# Antibody Fv variants against a cotton histidine-containing phosphotransfer protein

The Fv covered a helical surface of a histidine-containing phosphotransfer protein from Gossypium, where aliphatic side chains lay among polar and charged ones. All structures were computed, and every effect on binding was a judgement drawn from a predicted interface rather than a measurement.

Target sequence: MYFKDSTAFLETIEEAMKTIPIDSIIVDNILHQLKGSSASVGANKVLKEVNKITRQVLGKGNLEGTKASILKLRKEYDSFKAKLEPYFQANSVAQVK

Starting Fv: VH: QVQLKESGPGLVAPSQSLSITCTVSGFSLADAYVNWVRQPPGKGLEWLGMIYPDGDTYYNSALKSRLSISKDNSKSQVFLKMNSLHTDDTARYYCARDFFSLMQYWGQGTTLTVSS VL: DIQMTQSPASLSASVGETVTITCRASGNDDGDVAWYQQKQGKSPQLLVYYVDNLKDGVPSRFSGSGSGTQYSLKINSLQPEDFGSYYCQHNNGITDTFGGGTKLEIK

The two are predicted to dock like this:
């Protein structure tokens, strides 16, 4: 659940950041959902990068800084996924039954 | 312009249930995160819970068993229900729009008194 | 839920003074810490987000700081409009917790 949903959110924010001006309603929704989902599973490094992007959007940060933060977000997410997804998927399959 | 306004019964007896309505304008509830916060007289703020755009809800763990938050997007209304009231639930109740995970827009609040 | 222990509960100060309000979190989950101001009879207003970022329109005499479990709000050169109550808030992405508040009164 976390990795399926969060992968989709990450793809959406990566796409949304290509548009100028940025649609703040879309970005707010995606950042909010990533923050909530990452916090609920203890993905603290992912959460830290989500908070950095939020700060940049609210503080009118430059486009290059925001792109760098999105790349770091992807890297932290992929690292977390590679380490932990097998455990989440195993537990999810057991619970769905 | 973003606006929120709370309305409720004002006075309720102990053991009864509370229902407070937050009516919003200037934004769509289908896109919004809305929080409920209360403040007892002379005391601090207490977060009660939040409703997501998709209708998912999260609550203060100490109060979760007594709380229910729901909404009607077409009426631009968010509802707070609380069961098994007692005098300690006397407070001013606020709804607040969360934008970028921050409560940036607040209603003026409505007072609930729980008394026999 | 993370508990936020805010101190002092009340504080008397004169215009022109510098004051510091502190919050200690019961644990560190890398959540967001914000500060709100509430003037008498008014709704709370956001001052500081993500520990140390001022909301647009907030005077630069306000500053937030902290890391881990220890956070502070500093107000330099107090002005008459700064008196009121202040609350820290922890957000972990799912739930929020407010500190107990600090009532800042004119001496």
């Amino acid at each position: 659940m976390y990795f399926k949903d969060s992968t989709a959110f990450l793809e959406t924010i990566e796409e949304a950041m290509k548009t100028i001006p940025i649609d703040s309603i879309i970005v707010d929704n995606i950042l909010h959902q990533l923050k909530g989902s990452s916090a609920s599973v203890g993905a603290n490094k992912v959460l830290k990068e989500v908070n950095k992007i939020t700060r940049q959007v609210l503080g009118k940060g430059n486009l290059e800084g925001t792109k760098a933060s999105i790349l770091k977000l992807r890297k932290e997410y992929d690292s977390f996924k590679a380490k932990l997804e097998p455990y989440f998927q195993a537990n999810s399959v057991a619970q769905v039954k | 312009q973003v606006q929120l306004k709370e309305s409720g019964p004002g006075l309720v007896a102990p053991s009864q249930s509370l229902s407070i309505t937050c009516t919003v304008s200037g934004f769509s509830l289908a896109d919004a995160y809305v929080n409920w916060v209360r403040q007892p007289p002379g005391k601090g703020l207490e977060w009660l819970g939040m409703i997501y755009p998709d209708g998912d809800t999260y609550y203060n763990s100490a109060l979760k068993s007594r709380l229910s938050i729901s909404k009607d997007n077409s009426k631009s209304q968010v509802f707070l229900k609380m069961n098994s009231l007692h005098t300690d639930d006397t407070a001013r109740y606020y709804c607040a729009r969360d934008f970028f995970s921050l409560m940036q827009y607040w209603g003026q609040g409505t007072t609930l008194t729980v008394s026999s | 839920d993370i508990q936020m222990t805010q101190s002092p509960a009340s504080l008397s100060a004169s215009v022109g003074e510098t004051v510091t309000i502190t919050c200690r979190a019961s644990g560190n989950d890398d959540g967001d810490v914000a500060w709100y101001q509430q003037k008498q009879g008014k709704s709370p207003q956001l001052l500081v987000y993500y520990v140390d970022n001022l909301k647009d329109g907030v005077p630069s005499r306000f500053s937030g700081s902290g890391s881990g479990t220890q956070y502070s709000l500093k107000i330099n050169s107090l002005q008459p409009e700064d008196f009121g109550s202040y609350y820290c808030q922890h957000n972990n992405g799912i739930t929020d917790t407010f500190g107990g508040g600090t009532k800042l009164e004119i001496k």

Numbering runs sequentially along each chain and follows no antibody scheme. Binder residues carry VH or VL, and unprefixed residues belong to the target. The parent is the best design at the time of each variant.

In the starting model, VH F100 of CDR-H3 lay against S24, V27, D28, L31, T54, V57 and L58, with a backbone hydrogen bond to D28. Its neighbour VH F99 touched S24 and D28. In CDR-H1, VH D31 met I25, while VH Y33 hydrogen-bonded to N29 and rested on H32. VL Y49, VL Y50 and VL N53 gathered around R55, with VL Y49 also reaching L58.

## 1. VH Y52W and VL Y50G

Together, VH Y52W and VL Y50G greatly boosted predicted affinity. In CDR-H2, the tyrosine had made no consistent target contact, whereas the larger tryptophan reached Q33. In CDR-L2, glycine gave up nearly all of the tyrosine's packing on R55.

Elsewhere, VL D32 formed a salt bridge with R55, VH S101 hydrogen-bonded to K35, and the VL D30 backbone hydrogen-bonded to N51. Removing the VL ring may have let these polar groups approach, but neither change was tested alone. The pair was carried forward as the new parent.

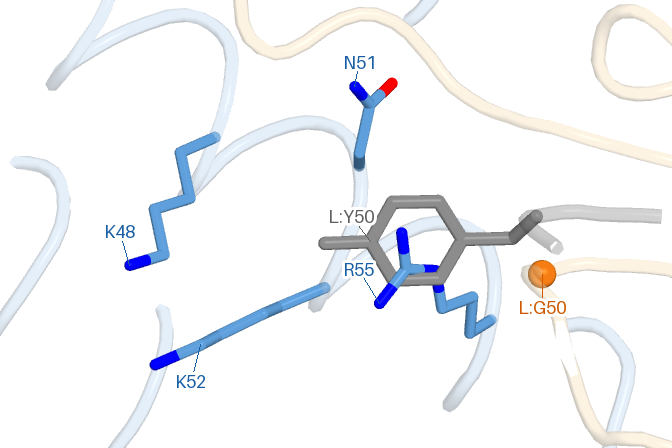
VL Y50G near K48, N51, K52 and R55, with the old side chain gray, the new one orange and target residues blue. Only one of the repeated predictions is pictured each time, with dashes for its possible hydrogen bonds; only those that persist from model to model count as bonds in the text.

## 2. VL D32V

With VL D32V in place, the Fv was predicted to bind far worse. The CDR-L1 aspartate had packed on N51 and paired with R55, and the variant could not be placed reliably on the target. Valine has no charge to offer an arginine, which suggested that this polar patch favoured an acidic partner.

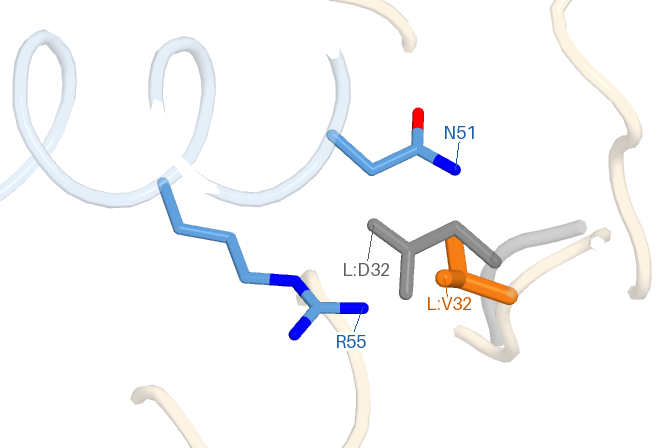
VL D32V beside N51 and R55, with the variant overlaid on the parent's pose.

## 3. VH W52L and VH L102I

Once VH W52L and VH L102I were made, the modelled interaction was severely undermined. VH W52 had rested on Q33, while VH L102 in CDR-H3 only grazed L58. The variant gave no trustworthy binding arrangement. Leucine lacks the indole's broad face, and isoleucine branches closer to the backbone than leucine does, so either change could have been responsible.

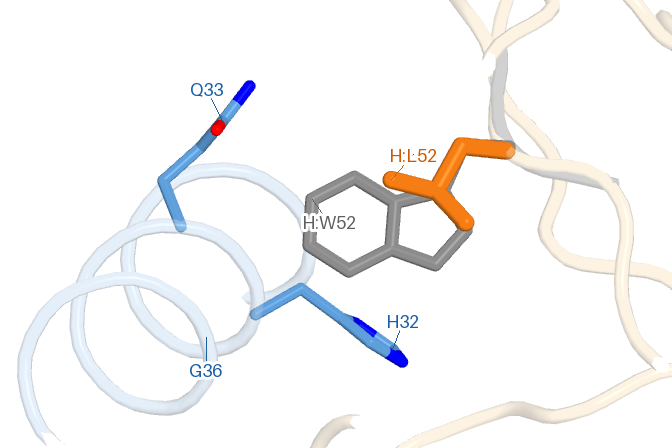
VH W52L near H32, Q33 and G36, with the variant overlaid on the parent's pose.

## 4. VH Y33L and VH S101A

With VH Y33L and VH S101A, the target was predicted to be engaged far worse than by the parent. VH Y33 had hydrogen-bonded to N29 and packed against N29 and H32. VH S101, in CDR-H3, had hydrogen-bonded to H32 and K35. Both replacements removed a hydroxyl, and the complex became uncertain. The loss of polar bonding was a plausible cause, though the two contributions could not be separated.

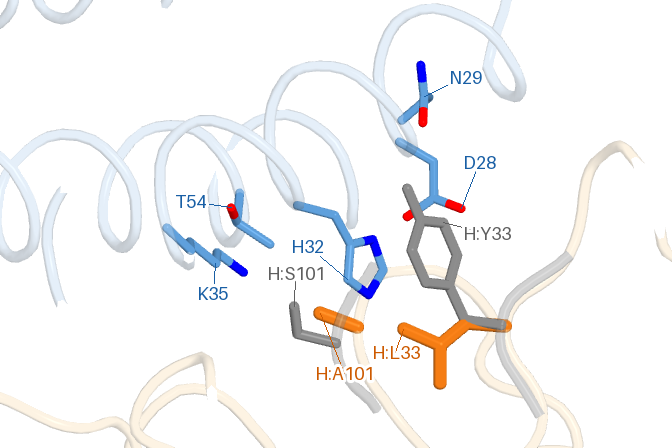
VH Y33L and VH S101A among D28, N29, H32, K35 and T54, overlaid on the parent's pose.

## 5. VL G50S

For VL G50S, the prediction was weaker binding. Serine packed on R55, which glycine had only brushed, and VL N53 and a salt bridge from VL D52 joined it there. However, the bridge between VL D32 and R55 disappeared, as did the contact of VL I94 with A39. Even a small side chain seemed to rearrange the light chain's contacts at a net cost.

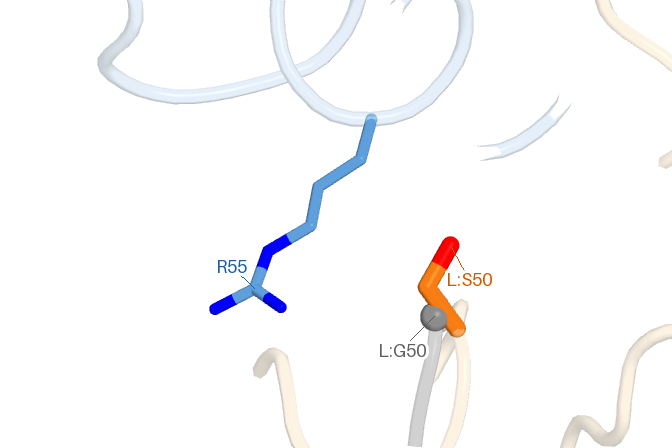
VL G50S beside R55.

## 6. VH S101R

The VH S101R change sharply compromised predicted affinity. The serine's hydrogen bonds to H32 and K35 gave way to a model with no dependable placement of the Fv. A long, positive side chain probably crowded this spot and faced repulsion from K35.

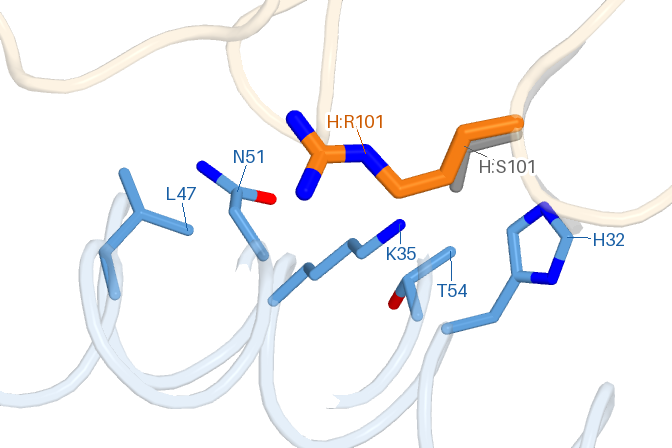
VH S101R near H32, K35, L47, N51 and T54, overlaid on the parent's pose.

## 7. VH F100P and VL N92D

Carrying VH F100P and VL N92D, the Fv was expected to bind much less well. VH F100 had covered the hydrophobic patch of V27, L31, V57 and L58, whereas VL N92 in CDR-L3 had only skimmed A39 and L47. No convincing complex emerged. Proline removes the aromatic ring, restricts the backbone and cannot donate a backbone hydrogen bond. That made it the likelier culprit, although the added VL charge was not tested separately.

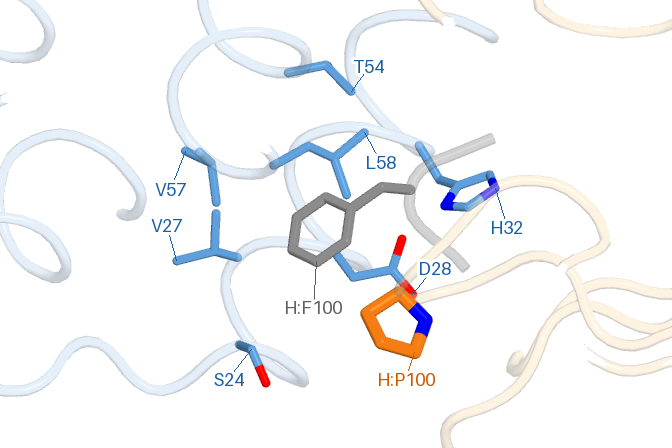
VH F100P among S24, V27, D28, H32, T54, V57 and L58, overlaid on the parent's pose.

## 8. VL I94R

Once VL I94R was made, the computed interaction was strengthened. In CDR-L3, isoleucine had packed on G36 and A39, and arginine retained only the G36 contact. Elsewhere, VL D56 gained a salt bridge with K60. Arginine can lay its aliphatic stem on a shallow surface while keeping its charge in water, which may have suited this site, but its own contacts did not explain the gain. This variant became the parent.

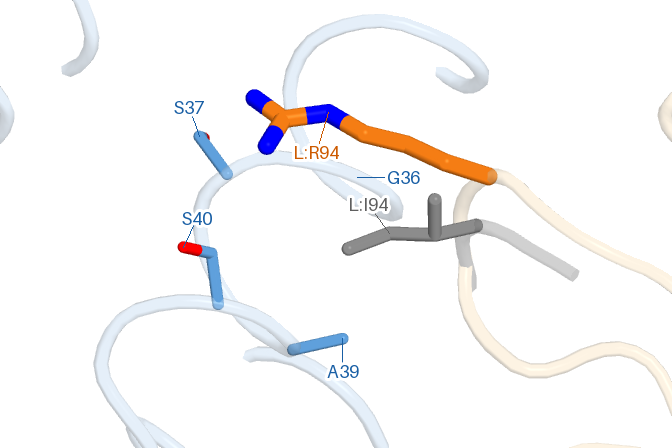
VL I94R beside G36, S37, A39 and S40.

## 9. VL G50K

With VL G50K in place, modelled engagement was far poorer than the parent's. Glycine had sat at the fringe of R55, and with lysine the binding arrangement became uncertain. The change put both bulk and positive charge beside a target arginine, and both probably counted against it.

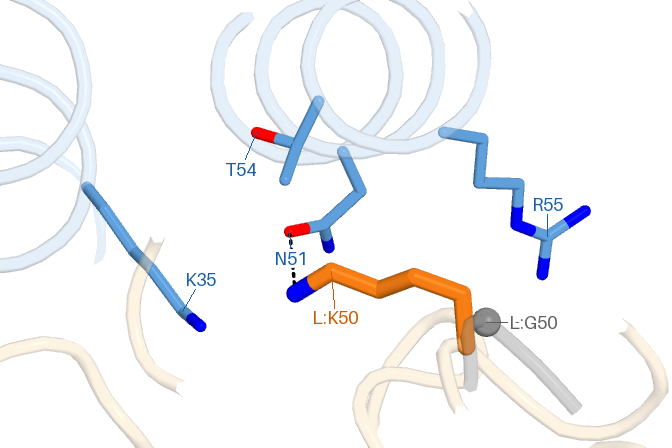
VL G50K near K35, N51, T54 and R55.

## 10. VH L102V

The forecast for VH L102V was weaker binding. Leucine and valine each made only marginal contact with L58, but the salt bridge from VL D56 to K60 was lost. The shorter, branched side chain may have altered how CDR-H3 sat against the light chain, since little changed in its own target contact.

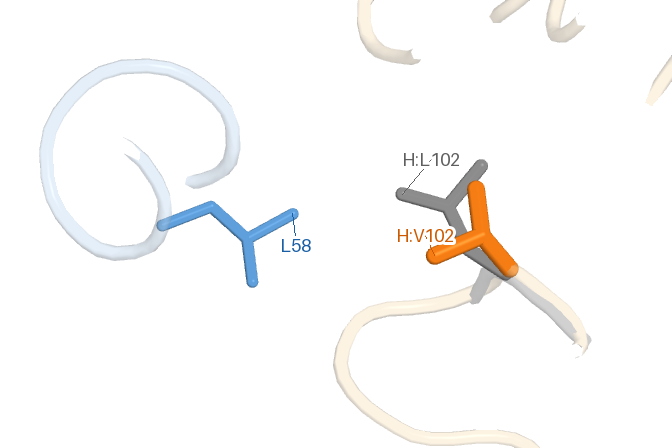
VH L102V beside L58.

## 11. VL D29I

The VL D29I change raised predicted affinity. The CDR-L1 aspartate had just brushed L47, and isoleucine made no lasting target contact, so the interface offered no direct explanation. An effect on loop shape or local charge was possible. The change was kept in the new parent.

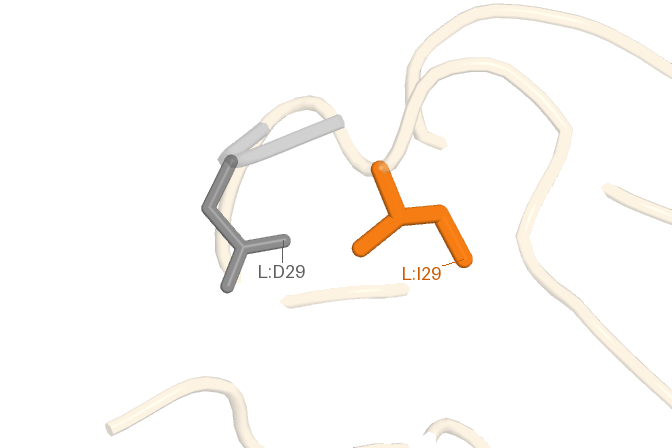
VL D29I with the earlier binder overlaid on the new pose, and no target residue close enough to draw.

## 12. VL G93H

With VL G93H, the Fv was predicted to bind less well. The CDR-L3 glycine had lain lightly against K35, G36 and A39, while histidine packed on K35 and A39. The extra packing brought no benefit, perhaps because the loop needed glycine's small size or backbone freedom to follow the helix.

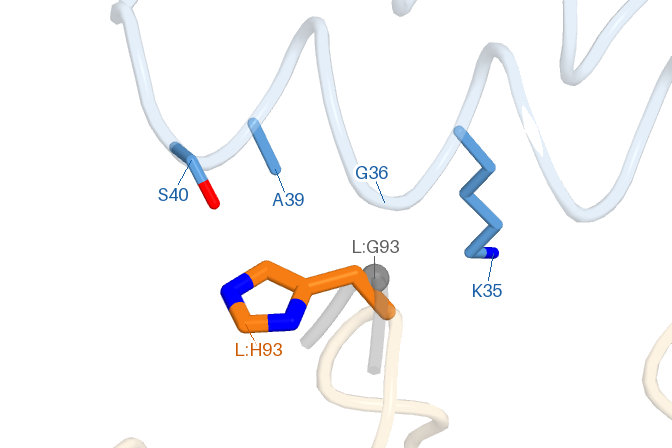
VL G93H beside K35, G36, A39 and S40.

## 13. VL R94I

Once VL R94I restored the original residue, the predicted interaction was weakened. Arginine had packed on G36, whereas isoleucine only skirted G36 and S40. VL N91 also exchanged its packing on K35 for a backbone hydrogen bond to it. The reversal supported the preference for arginine in a second background.

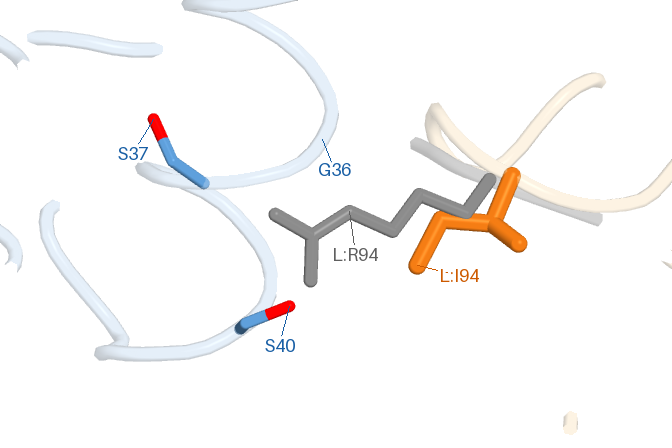
VL R94I near G36, S37 and S40.

## 14. VL G93D

With VL G93D in place, the target was expected to be engaged far worse than by the parent. Aspartate packed on S40 in place of glycine's light contacts with K35, G36 and A39, and it formed no salt bridge with the lysine. As with histidine, a side chain seemed to disturb the loop's fit, and an unpaired charge may have added to the cost.

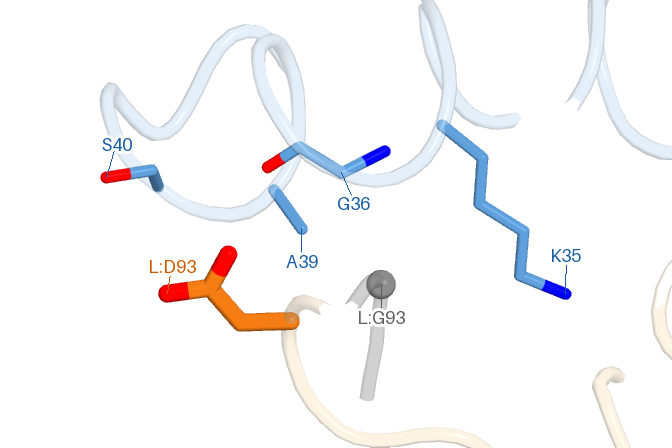
VL G93D near K35, G36, A39 and S40.

## 15. VL G50E

For VL G50E, the model pointed to weaker binding. Where glycine had hardly reached R55, glutamate formed a salt bridge with it and packed on both N51 and R55. Complementary charge may explain why it fared less badly than lysine. Still, serine, lysine and glutamate all trailed glycine, suggesting that free space or flexibility mattered most here.

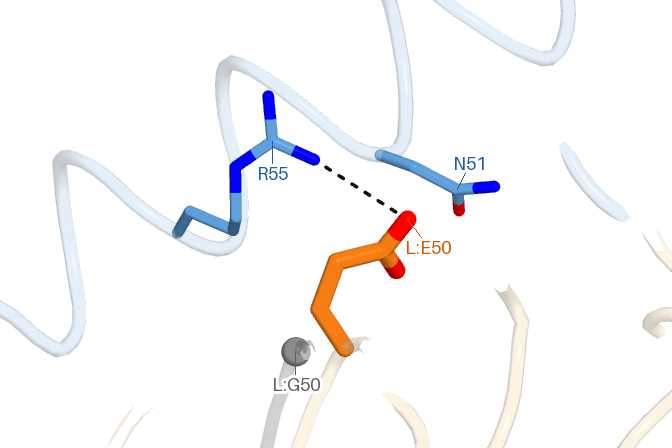
VL G50E beside N51 and R55.

## The resulting design and the target's preferences

The best design was the parent established in variant 11, carrying VH Y52W, VL Y50G, VL I94R and VL D29I. Its interface was modelled with confidence, and its predicted binding was far better than the starting Fv's.

Final Fv: VH: QVQLKESGPGLVAPSQSLSITCTVSGFSLADAYVNWVRQPPGKGLEWLGMIWPDGDTYYNSALKSRLSISKDNSKSQVFLKMNSLHTDDTARYYCARDFFSLMQYWGQGTTLTVSS VL: DIQMTQSPASLSASVGETVTITCRASGNIDGDVAWYQQKQGKSPQLLVYGVDNLKDGVPSRFSGSGSGTQYSLKINSLQPEDFGSYYCQHNNGRTDTFGGGTKLEIK

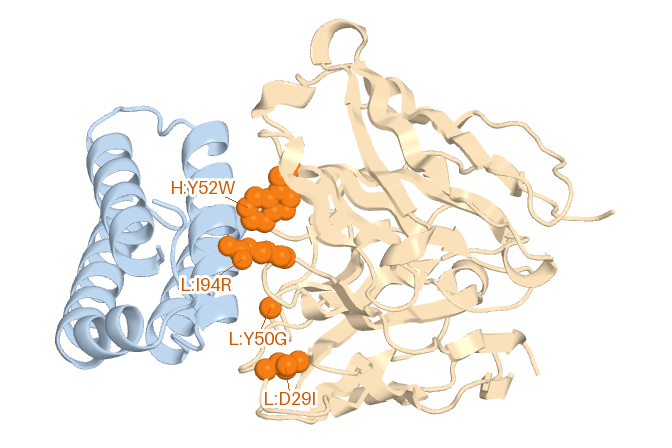
The whole final complex, with the target pale blue, the binder pale orange and side chains that differ from the start as orange spheres.

The predictions favoured an aromatic centre in the heavy chain. VH F100 covered the patch around V27, L31, V57 and L58 and held D28 through its backbone. VH Y33 bonded to N29, VH W52 lay on H32 and Q33, and VH D98 hydrogen-bonded to H32. These three aromatics were altered only in paired changes, so their individual importance remained an inference. Leucine was preferred to valine at VH 102, beside L58. Serine was preferred to arginine at VH 101, although its hydrogen bonds were not evident in the final model.

In the light chain, the predictions favoured an acid at VL 32, whose salt-bridge partner was R55 in earlier models and K35 in the final one. They also favoured arginine at VL 94 over G36, isoleucine at VL 29, and glycine at both VL 50 and VL 93. The changes to avoid were positive charge at VH 101 or VL 50, near K35 and R55, loss of the VL 32 carboxylate, and filling either glycine site, even where the new side chain added contacts.